Mutating a nanobody against TusB

The target is the sulfurtransferase complex subunit TusB from a Candidatus Bathyarchaeota archaeon.

Target sequence: MLIILSKSPFVGDYASIFDMALRAVQKGEKVGVLHIHDSCTALTSDEYSKKLVDAGLNVYALKADCEARGLLKKIKKEVKIVDYQDWVKLVMDEYDRIVSWT

Starting nanobody, numbered sequentially along the chain: QVQLQESGGGLVQTGGSLRLSCKASGRDVSRLIVAWSRQAPGKQREFVASIMLSGGKPYYSGSVKGRFTVSRDNAKETVYLQMNDLKPEDSAVYYCAAFYEDGSSSSSEDLRYWGRGTQVTVSS

Backbone model:
């Protein structure tokens, strides 16, 4: 399962998203969270980024949205920075189902 | 909603060419990323090529790079896959898929819209 997150998790229902992701990981499903738009700002938080990584989630951020917000140097190294080509491959080739949380 | 219709599949000899079409209809079609995928019997679906309808560089899988070209005609709301130097291993059902470049969806269950597919068969 790939979750596309566009709004900051601190503004929306983060607990429900995280619970859904954890249940899928517990069933042995590959789970990733792709951060686009304003959600990228959450990846400057060590607590947030480590919580996702420690839960066994693949953590991605769209490069263009990070650059537009001046975040690239502030994002933790465990986060995979992806361009538009990479995220097309994530959506089309690497994950079985794609859930938008916008 | 977005609806996708593939056409142009058929039987062709090794070394031949085909052009597939994907007609997109719905809201904000110019904001779609359109991708071609293919699935041969007993194999996993694989990415072939993609293009953003808003502009930018198309992308290809390593297996088709240099032989296939994806293009767009925004006036017709159509994406093309030009397939040259076809090989028997290119035989598959070819699917057109699309999703919005901003990650928006009318469904929480899948971001992607899928066509029904078109059969390509390459004979030796």
């Amino acid at each position: 399962m790939l979750i596309i997150l566009s709004k900051s998790p601190f503004v929306g229902d983060y607990a429900s998203i995280f619970d859904m992701a954890l249940r899928a990981v517990q069933k042995g499903e590959k789970v990733g969270v792709l951060h686009i738009h304003d959600s990228c700002t959450a990846l400057t938080s060590d607590e947030y980024s480590k919580k996702l990584v420690d839960a066994g989630l693949n953590v991605y951020a769209l490069k263009a949205d990070c650059e537009a917000r001046g975040l690239l140097k502030k994002i933790k190294k465990e986060v995979k920075i992806v361009d538009y080509q990479d995220w097309v491959k994530l959506v089309m080739d690497e994950y079985d189902r794609i859930v938008s949380w916008t | 909603q977005v609806q996708l219709q593939e056409s142009g599949g058929g039987l062709v000899q090794t070394g031949g060419s085909l052009r597939l079409s994907c007609k997109a209809s719905g809201r904000d079609v110019s904001r779609l990323i359109v991708a071609w995928s293919r699935q041969a019997p007993g194999k996993q679906r694989e990415f072939v090529a993609s293009i953003m309808l808003s502009g930018g560089k198309p992308y290809y899988s390593g297996s088709v790079k240099g032989r296939f070209t994806v293009s767009r005609d925004n006036a017709k709301e159509t994406v093309y896959l030009q397939m040259n130097d076809l090989k028997p291993e290119d035989s598959a059902v070819y699917y057109c898929a699309a999703f919005y470049e901003d990650g928006s969806s009318s469904s929480s269950e899948d971001l992607r819209y899928w066509g029904r597919g078109t059969q390509v068969t390459v004979s030796s």

All structures and effects described here come from computation, and none has been measured experimentally.

1. The first variant applies Y59E+E101R+D110S to the starting nanobody, the initial template. Y59 in CDR2 rests on target Q85, while in CDR3, E101 grazes target Y84 and W87 and D110 grazes target I98. The variant comes out far behind in the prediction. R101 forms a salt bridge with target D65 and a hydrogen bond to Y84, but E59 hardly reaches Q85, and nanobody G103 loses its backbone hydrogen bond to target S100. The new charge pair apparently cannot offset the losses.

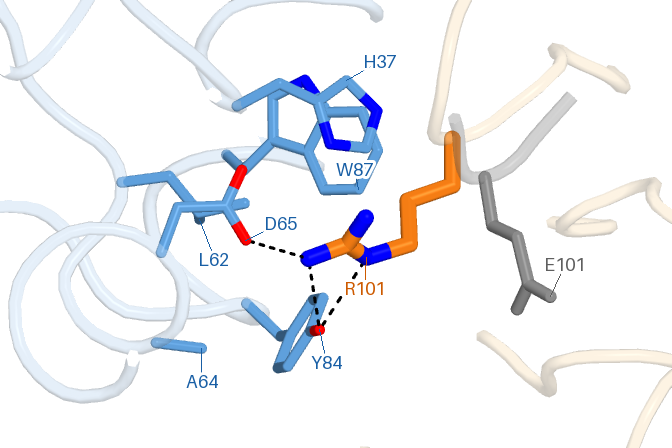
E101R near target D65, Y84 and W87, with the old side chain gray, the new one orange and the target blue. Here and below, any dashes link polar atoms that lie close in one sampled model; a bond that most other predictions lack is treated as absent in the text.

2. S104F+R112Q alters CDR3. S104 has no stable contact, whereas R112 lies against target V91, M92 and I98 and hydrogen-bonds to the backbone of V91 and D96. The pair is predicted to be severely damaging, leaving no reliable binding mode. Glutamine, shorter and neutral, may be unable to replace arginine's hydrogen bonds, though F104 could also be responsible.

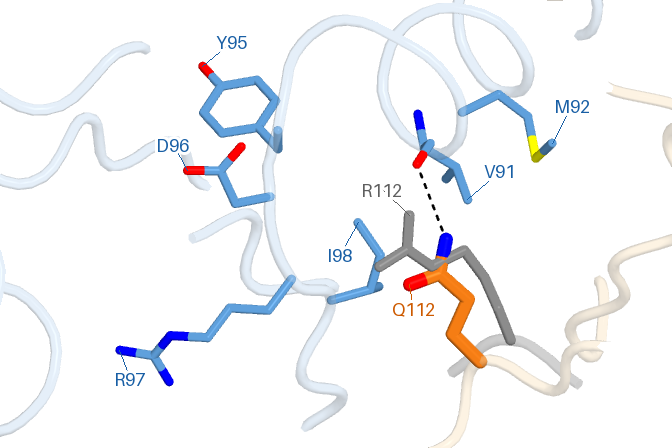
R112Q with target V91, M92, D96 and I98.

3. In S50T+D102L, CDR2 residue S50 only brushes target V88, and the backbone of D102 hydrogen-bonds to target H37. The result is computed to be strongly unfavorable. T50 now meets V88 and L102 contacts target I36, L62 and W87, but the nanobody loses the G103 bond to target S100 and the L111 contact with target V91. Adding hydrophobic contacts seems to disturb the rest of CDR3.

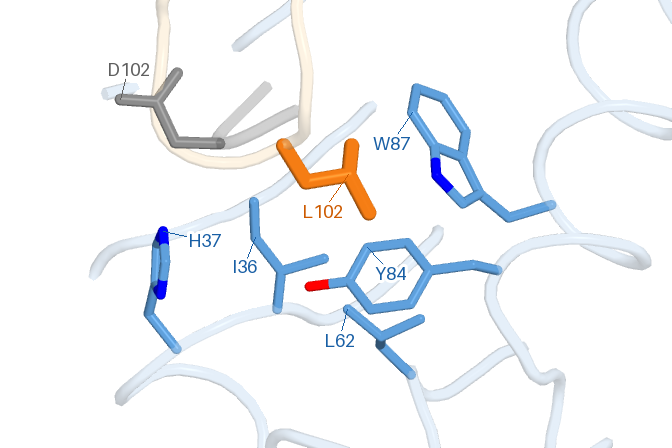
D102L among target I36, H37, L62 and W87.

4. I33N+Y100G changes I33 in CDR1, which sits on target W87 and V88, and Y100 in CDR3, which skims W87. These mutations are expected to hurt badly, and the complex cannot be modelled with confidence. Asparagine is a poor match for a nonpolar patch, and glycine may loosen the loop.

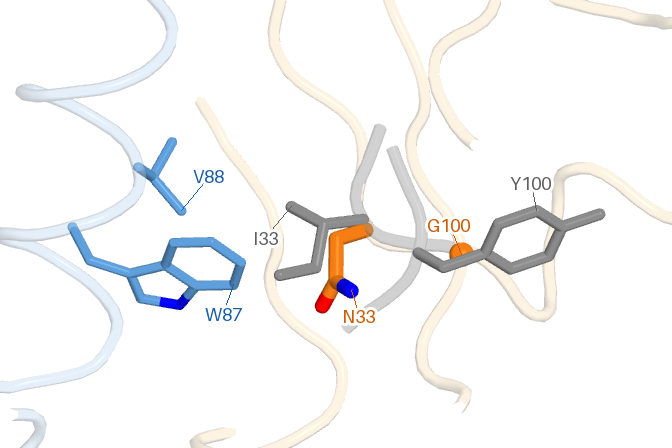
I33N+Y100G laid onto the template's pose, beside target W87 and V88.

5. S108Y+D110I replaces two CDR3 residues in light contact with a target strand, at V99 and I98 respectively. The prediction puts the variant far behind, without a dependable pose. Larger or more hydrophobic side chains may keep this stretch of loop from settling along the strand.

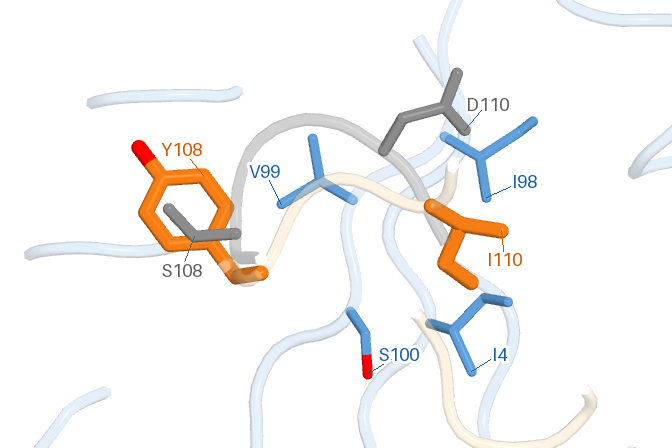
S108Y+D110I near target I4, I98, V99 and S100.

6. Next comes F99W+S104L+D110Y, all in CDR3. F99 covers W87, V88, V91 and M92 on a target helix, S104 has no regular partner, and D110 grazes target I98. The combination is predicted to be highly damaging. No trustworthy complex emerges, so contacts cannot show which mutation is responsible.

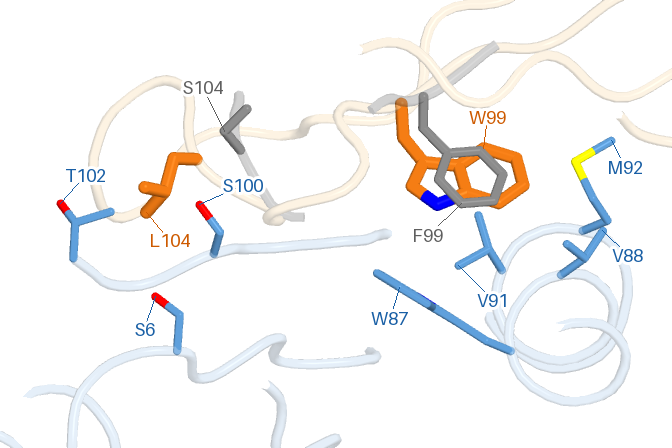
F99W+S104L with target W87, V88, V91, M92 and S100.

7. F99H+D102F+L111G involves the helix-covering F99, D102 with its bond to target H37, and L111, which contacts target V91 and I98 and pairs backbone to backbone with I98. This variant is computed to be unfavorable. The pose shifts, H99 loses target W87 and V88, F102 reaches target I36, and G111 keeps only the backbone bond. Thinner nonpolar coverage is a likely cost.

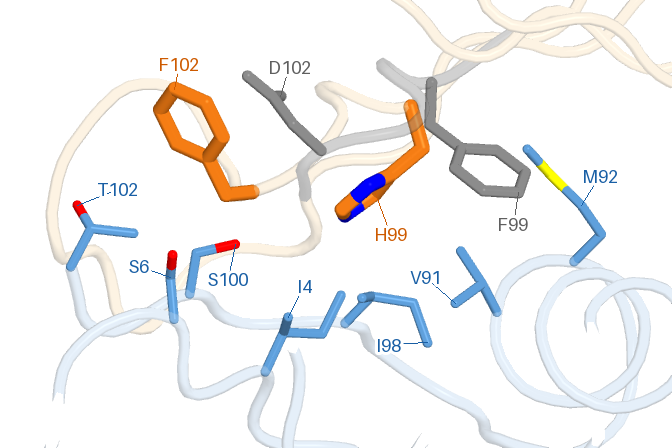
F99H+D102F near target V91, M92, I98 and S100.

8. E109K+D110Y removes two acidic CDR3 side chains that lightly touch target I98 and, for E109, V99 too. It is expected to hurt greatly, and the nanobody finds no convincing placement. Such faint contacts do not explain the loss, though the loop's charge or shape may matter.

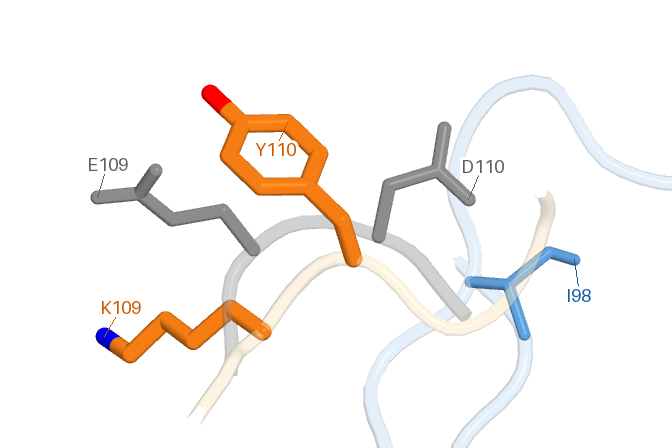
E109K+D110Y beside target I98.

9. F99I+G103Y trades the ring on the target helix for an aliphatic group and adds a side chain at G103, whose backbone bonds to target S100. The variant falls behind in the prediction. Y103 contacts target I4, I36 and W87, hydrogen-bonding to the last, but I99 retains only V91 and M92. As with histidine, the smaller residue at 99 probably covers too little of the helix.

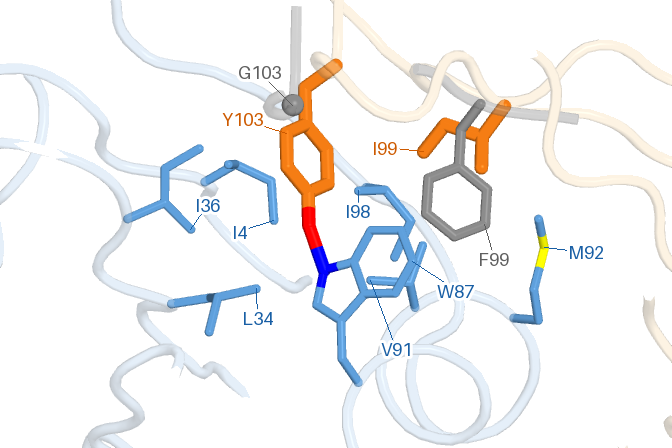
F99I+G103Y with target I4, I36, W87, V91 and M92.

10. S108R+D110W enlarges the residues that graze target V99 and I98. The change is predicted to be damaging. Both form backbone bonds to the strand, and W110 spreads over target I4, W87, V91, I98 and S100. However, the pose moves, separating nanobody I33 from target V88 and nanobody A35 from target M92. Gains on the strand appear to be paid for on the helix.

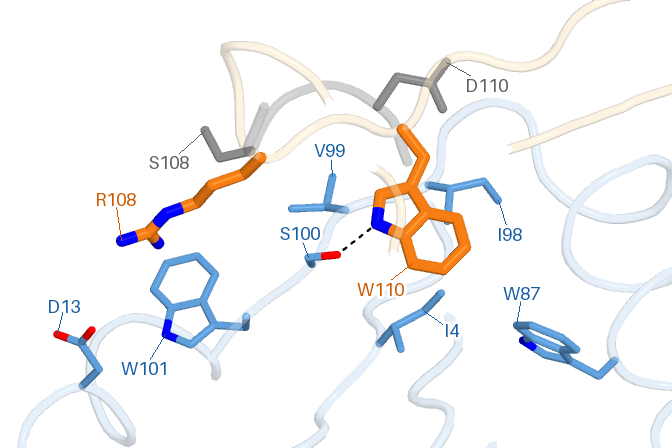
S108R+D110W with target I4, W87, I98, S100 and W101.

11. Y59S+S105T+R112G alters Y59 on target Q85, S105 at the edge of target S100, and R112 with its bonds to the target backbone. The outcome is computed to be very unfavorable, with no credible pose. Removing two large contacting side chains is the likeliest cause.

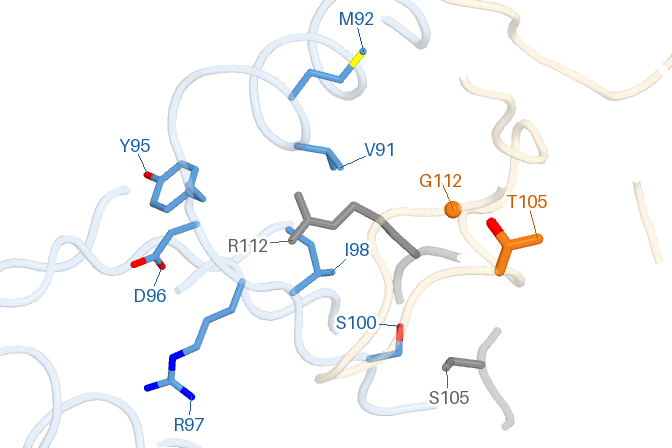
S105T+R112G near target V91, D96, I98 and S100.

12. Y59L+S108G+L111V changes the residues that meet target Q85, V99, and V91 with I98, respectively. It comes out ahead in the prediction and becomes the template. L59 touches target Q85, V88 and K89, and V111 keeps the I98 backbone bond while contacting I4, I98, V99 and S100. Nanobody G108 and D110 gain hydrogen bonds to the backbone of target S100 and I98, though D102 loses its bond to H37. Smaller side chains, including strand-favoring valine, may let CDR3 lie closer to the strand, but no mutation is tested alone.

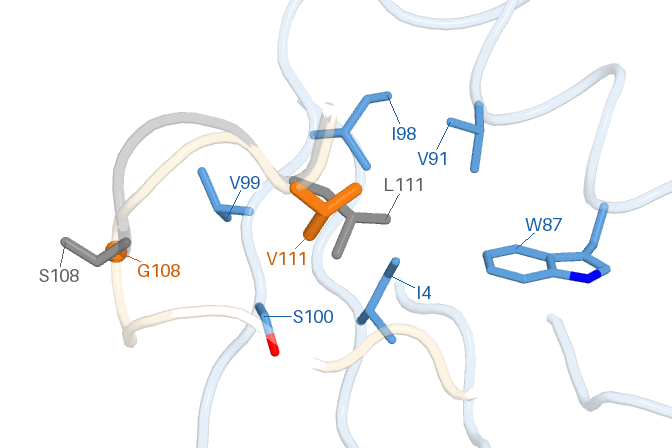
S108G+L111V along target I4, I98, V99 and S100.

13. M52R+F99W changes M52 in CDR2, which leans on target Y84, and the helix-covering F99. The pair is predicted to be advantageous and is carried forward. R52 stays on Y84, W99 keeps all four helix contacts, and nanobody S50 gains target V88, although G108 loses its backbone bond. The broader ring may cover the helix better, or arginine may suit the tyrosine. Variant 6 also contained F99W, so its setback may stem from the other mutations or the earlier template.

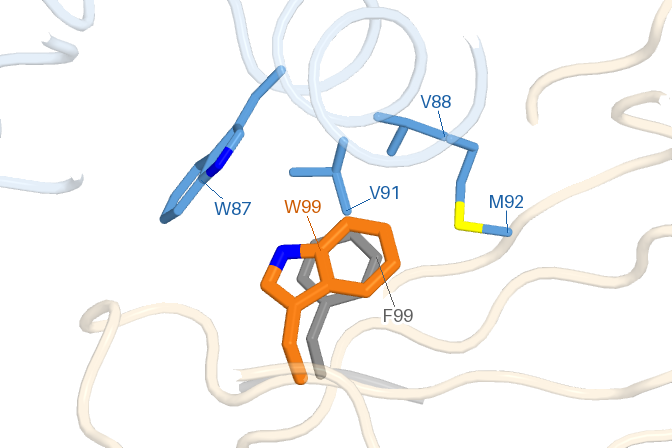
F99W against target W87, V88, V91 and M92.

14. In I33F+R112K, I33 rests on target W87, and R112 bonds to the backbone of target V91 and D96. The mutations are expected to hurt, so the template stays. F33 adds target Y84 and V88, but K112 loses D96 and I98, and nanobody D110 also lets go of I98. Lysine preserves the charge, yet its single amino group apparently cannot span the sites that arginine's guanidinium reaches.

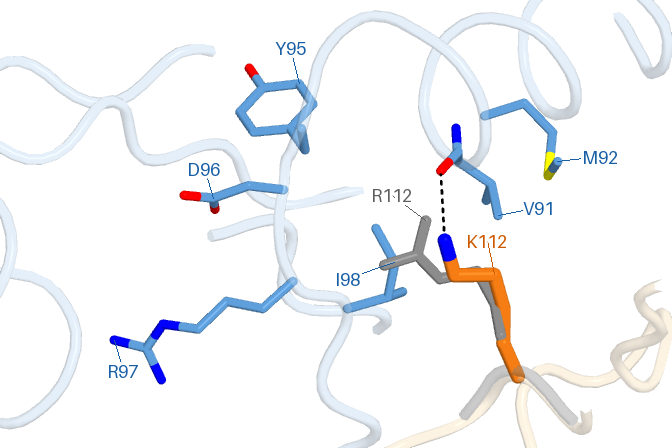
R112K with target V91, D96 and I98.

15. W99Y+V111F changes W99 on the target helix and V111 on the strand at I98 to S100. The variant is computed to be unfavorable. Y99 hydrogen-bonds to the backbone of target V88 but gives up M92. F111 reaches target W87 and V91, while nanobody I33 loses W87 and D110 loses its bond to I98. The ring at 111 may crowd its neighbors.

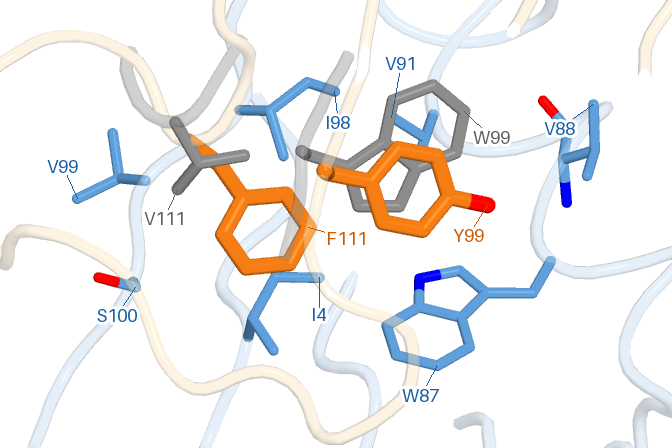
W99Y+V111F among target W87, V88, V91, I98 and S100.

16. R52S+G103N+R112K affects R52 on target Y84, G103 with its bond to target S100, and R112 with its bonds to target V91 and D96. It trails by a wide margin in the prediction, with no well-defined complex. Lysine presumably falls short again, and the other two mutations may deepen the loss.

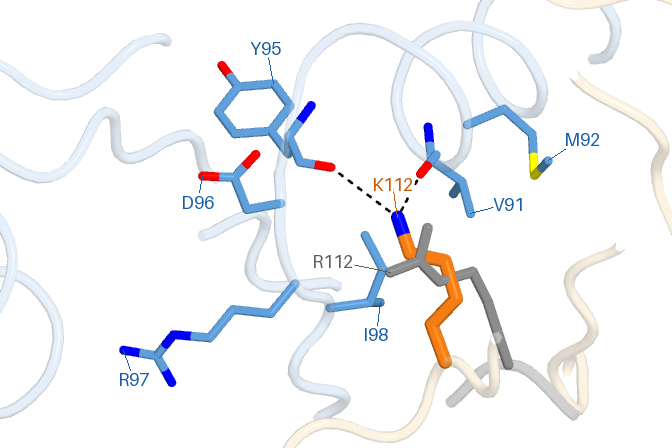
R112K near target V91, M92, D96 and I98.

17. L59Y+S104R restores the original tyrosine in place of a leucine that touches target Q85, V88 and K89, and replaces S104, now skimming target S100. The variant is expected to help and becomes the template. Y59 contacts only Q85, and R104 remains at the fringe of S100. The contacts do not explain the gain, and neither mutation can be credited alone.

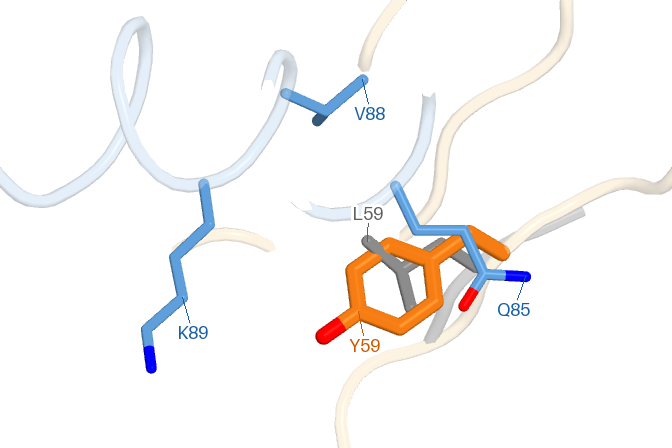
L59Y with target Q85, V88 and K89.

18. S50P+D102E+R112W alters S50 on target V88, D102 near target S6, I36 and H37, and R112 on target V91, D96 and I98. It is predicted to be severely damaging, and no reliable pose results. Tryptophan lacks arginine's multiple hydrogen-bond donors, and proline may distort the start of CDR2.

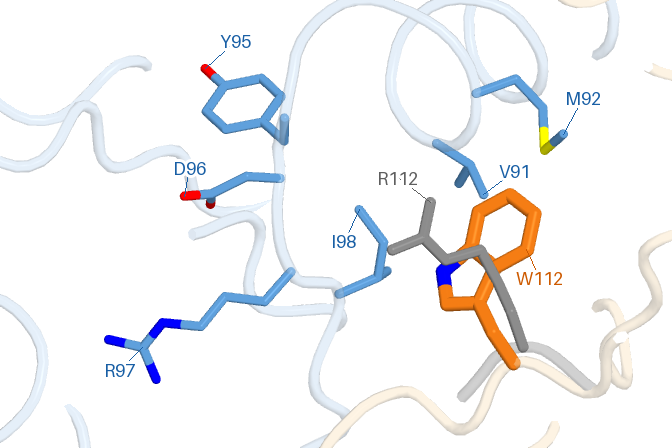
R112W laid onto the template's pose, near target V91, D96 and I98.

The best design is variant 17, which carries M52R+F99W+S104R+S108G+L111V. It comes out far ahead of the starting nanobody in the prediction, with a confidently modelled interface.

Final sequence: QVQLQESGGGLVQTGGSLRLSCKASGRDVSRLIVAWSRQAPGKQREFVASIRLSGGKPYYSGSVKGRFTVSRDNAKETVYLQMNDLKPEDSAVYYCAAWYEDGRSSSGEDVRYWGRGTQVTVSS

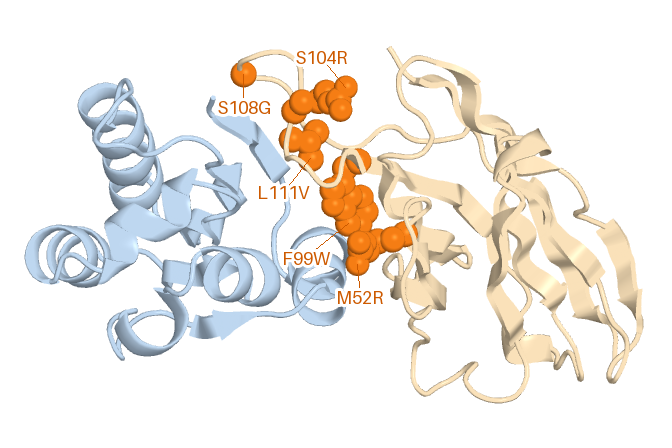
The final complex, with the target pale blue, the nanobody pale orange and the mutated side chains as orange spheres.

The predictions favor a binder that covers the target's helix at W87, V88, V91 and M92 with nonpolar groups. A large aromatic at nanobody position 99, here tryptophan, is supported by I33, A35, F47, A97 and W114. Nearby, R52 meets target Y84, and tyrosine or leucine at 59 meets target Q85.

Along the target strand from I98 to S100, they favor compact residues and hydrogen bonds involving the backbone: glycine at nanobody positions 103 and 108, aspartate at 110 and valine at 111. R112 links helix and strand, and every variant replacing it falls behind, as does every variant replacing D102 or D110. Because mutations always come in groups, these preferences are inferences. The predictions argue against shrinking position 99, placing bulky residues at 108, 110 or 111, and adding contacts at the expense of those that hold the helix and strand.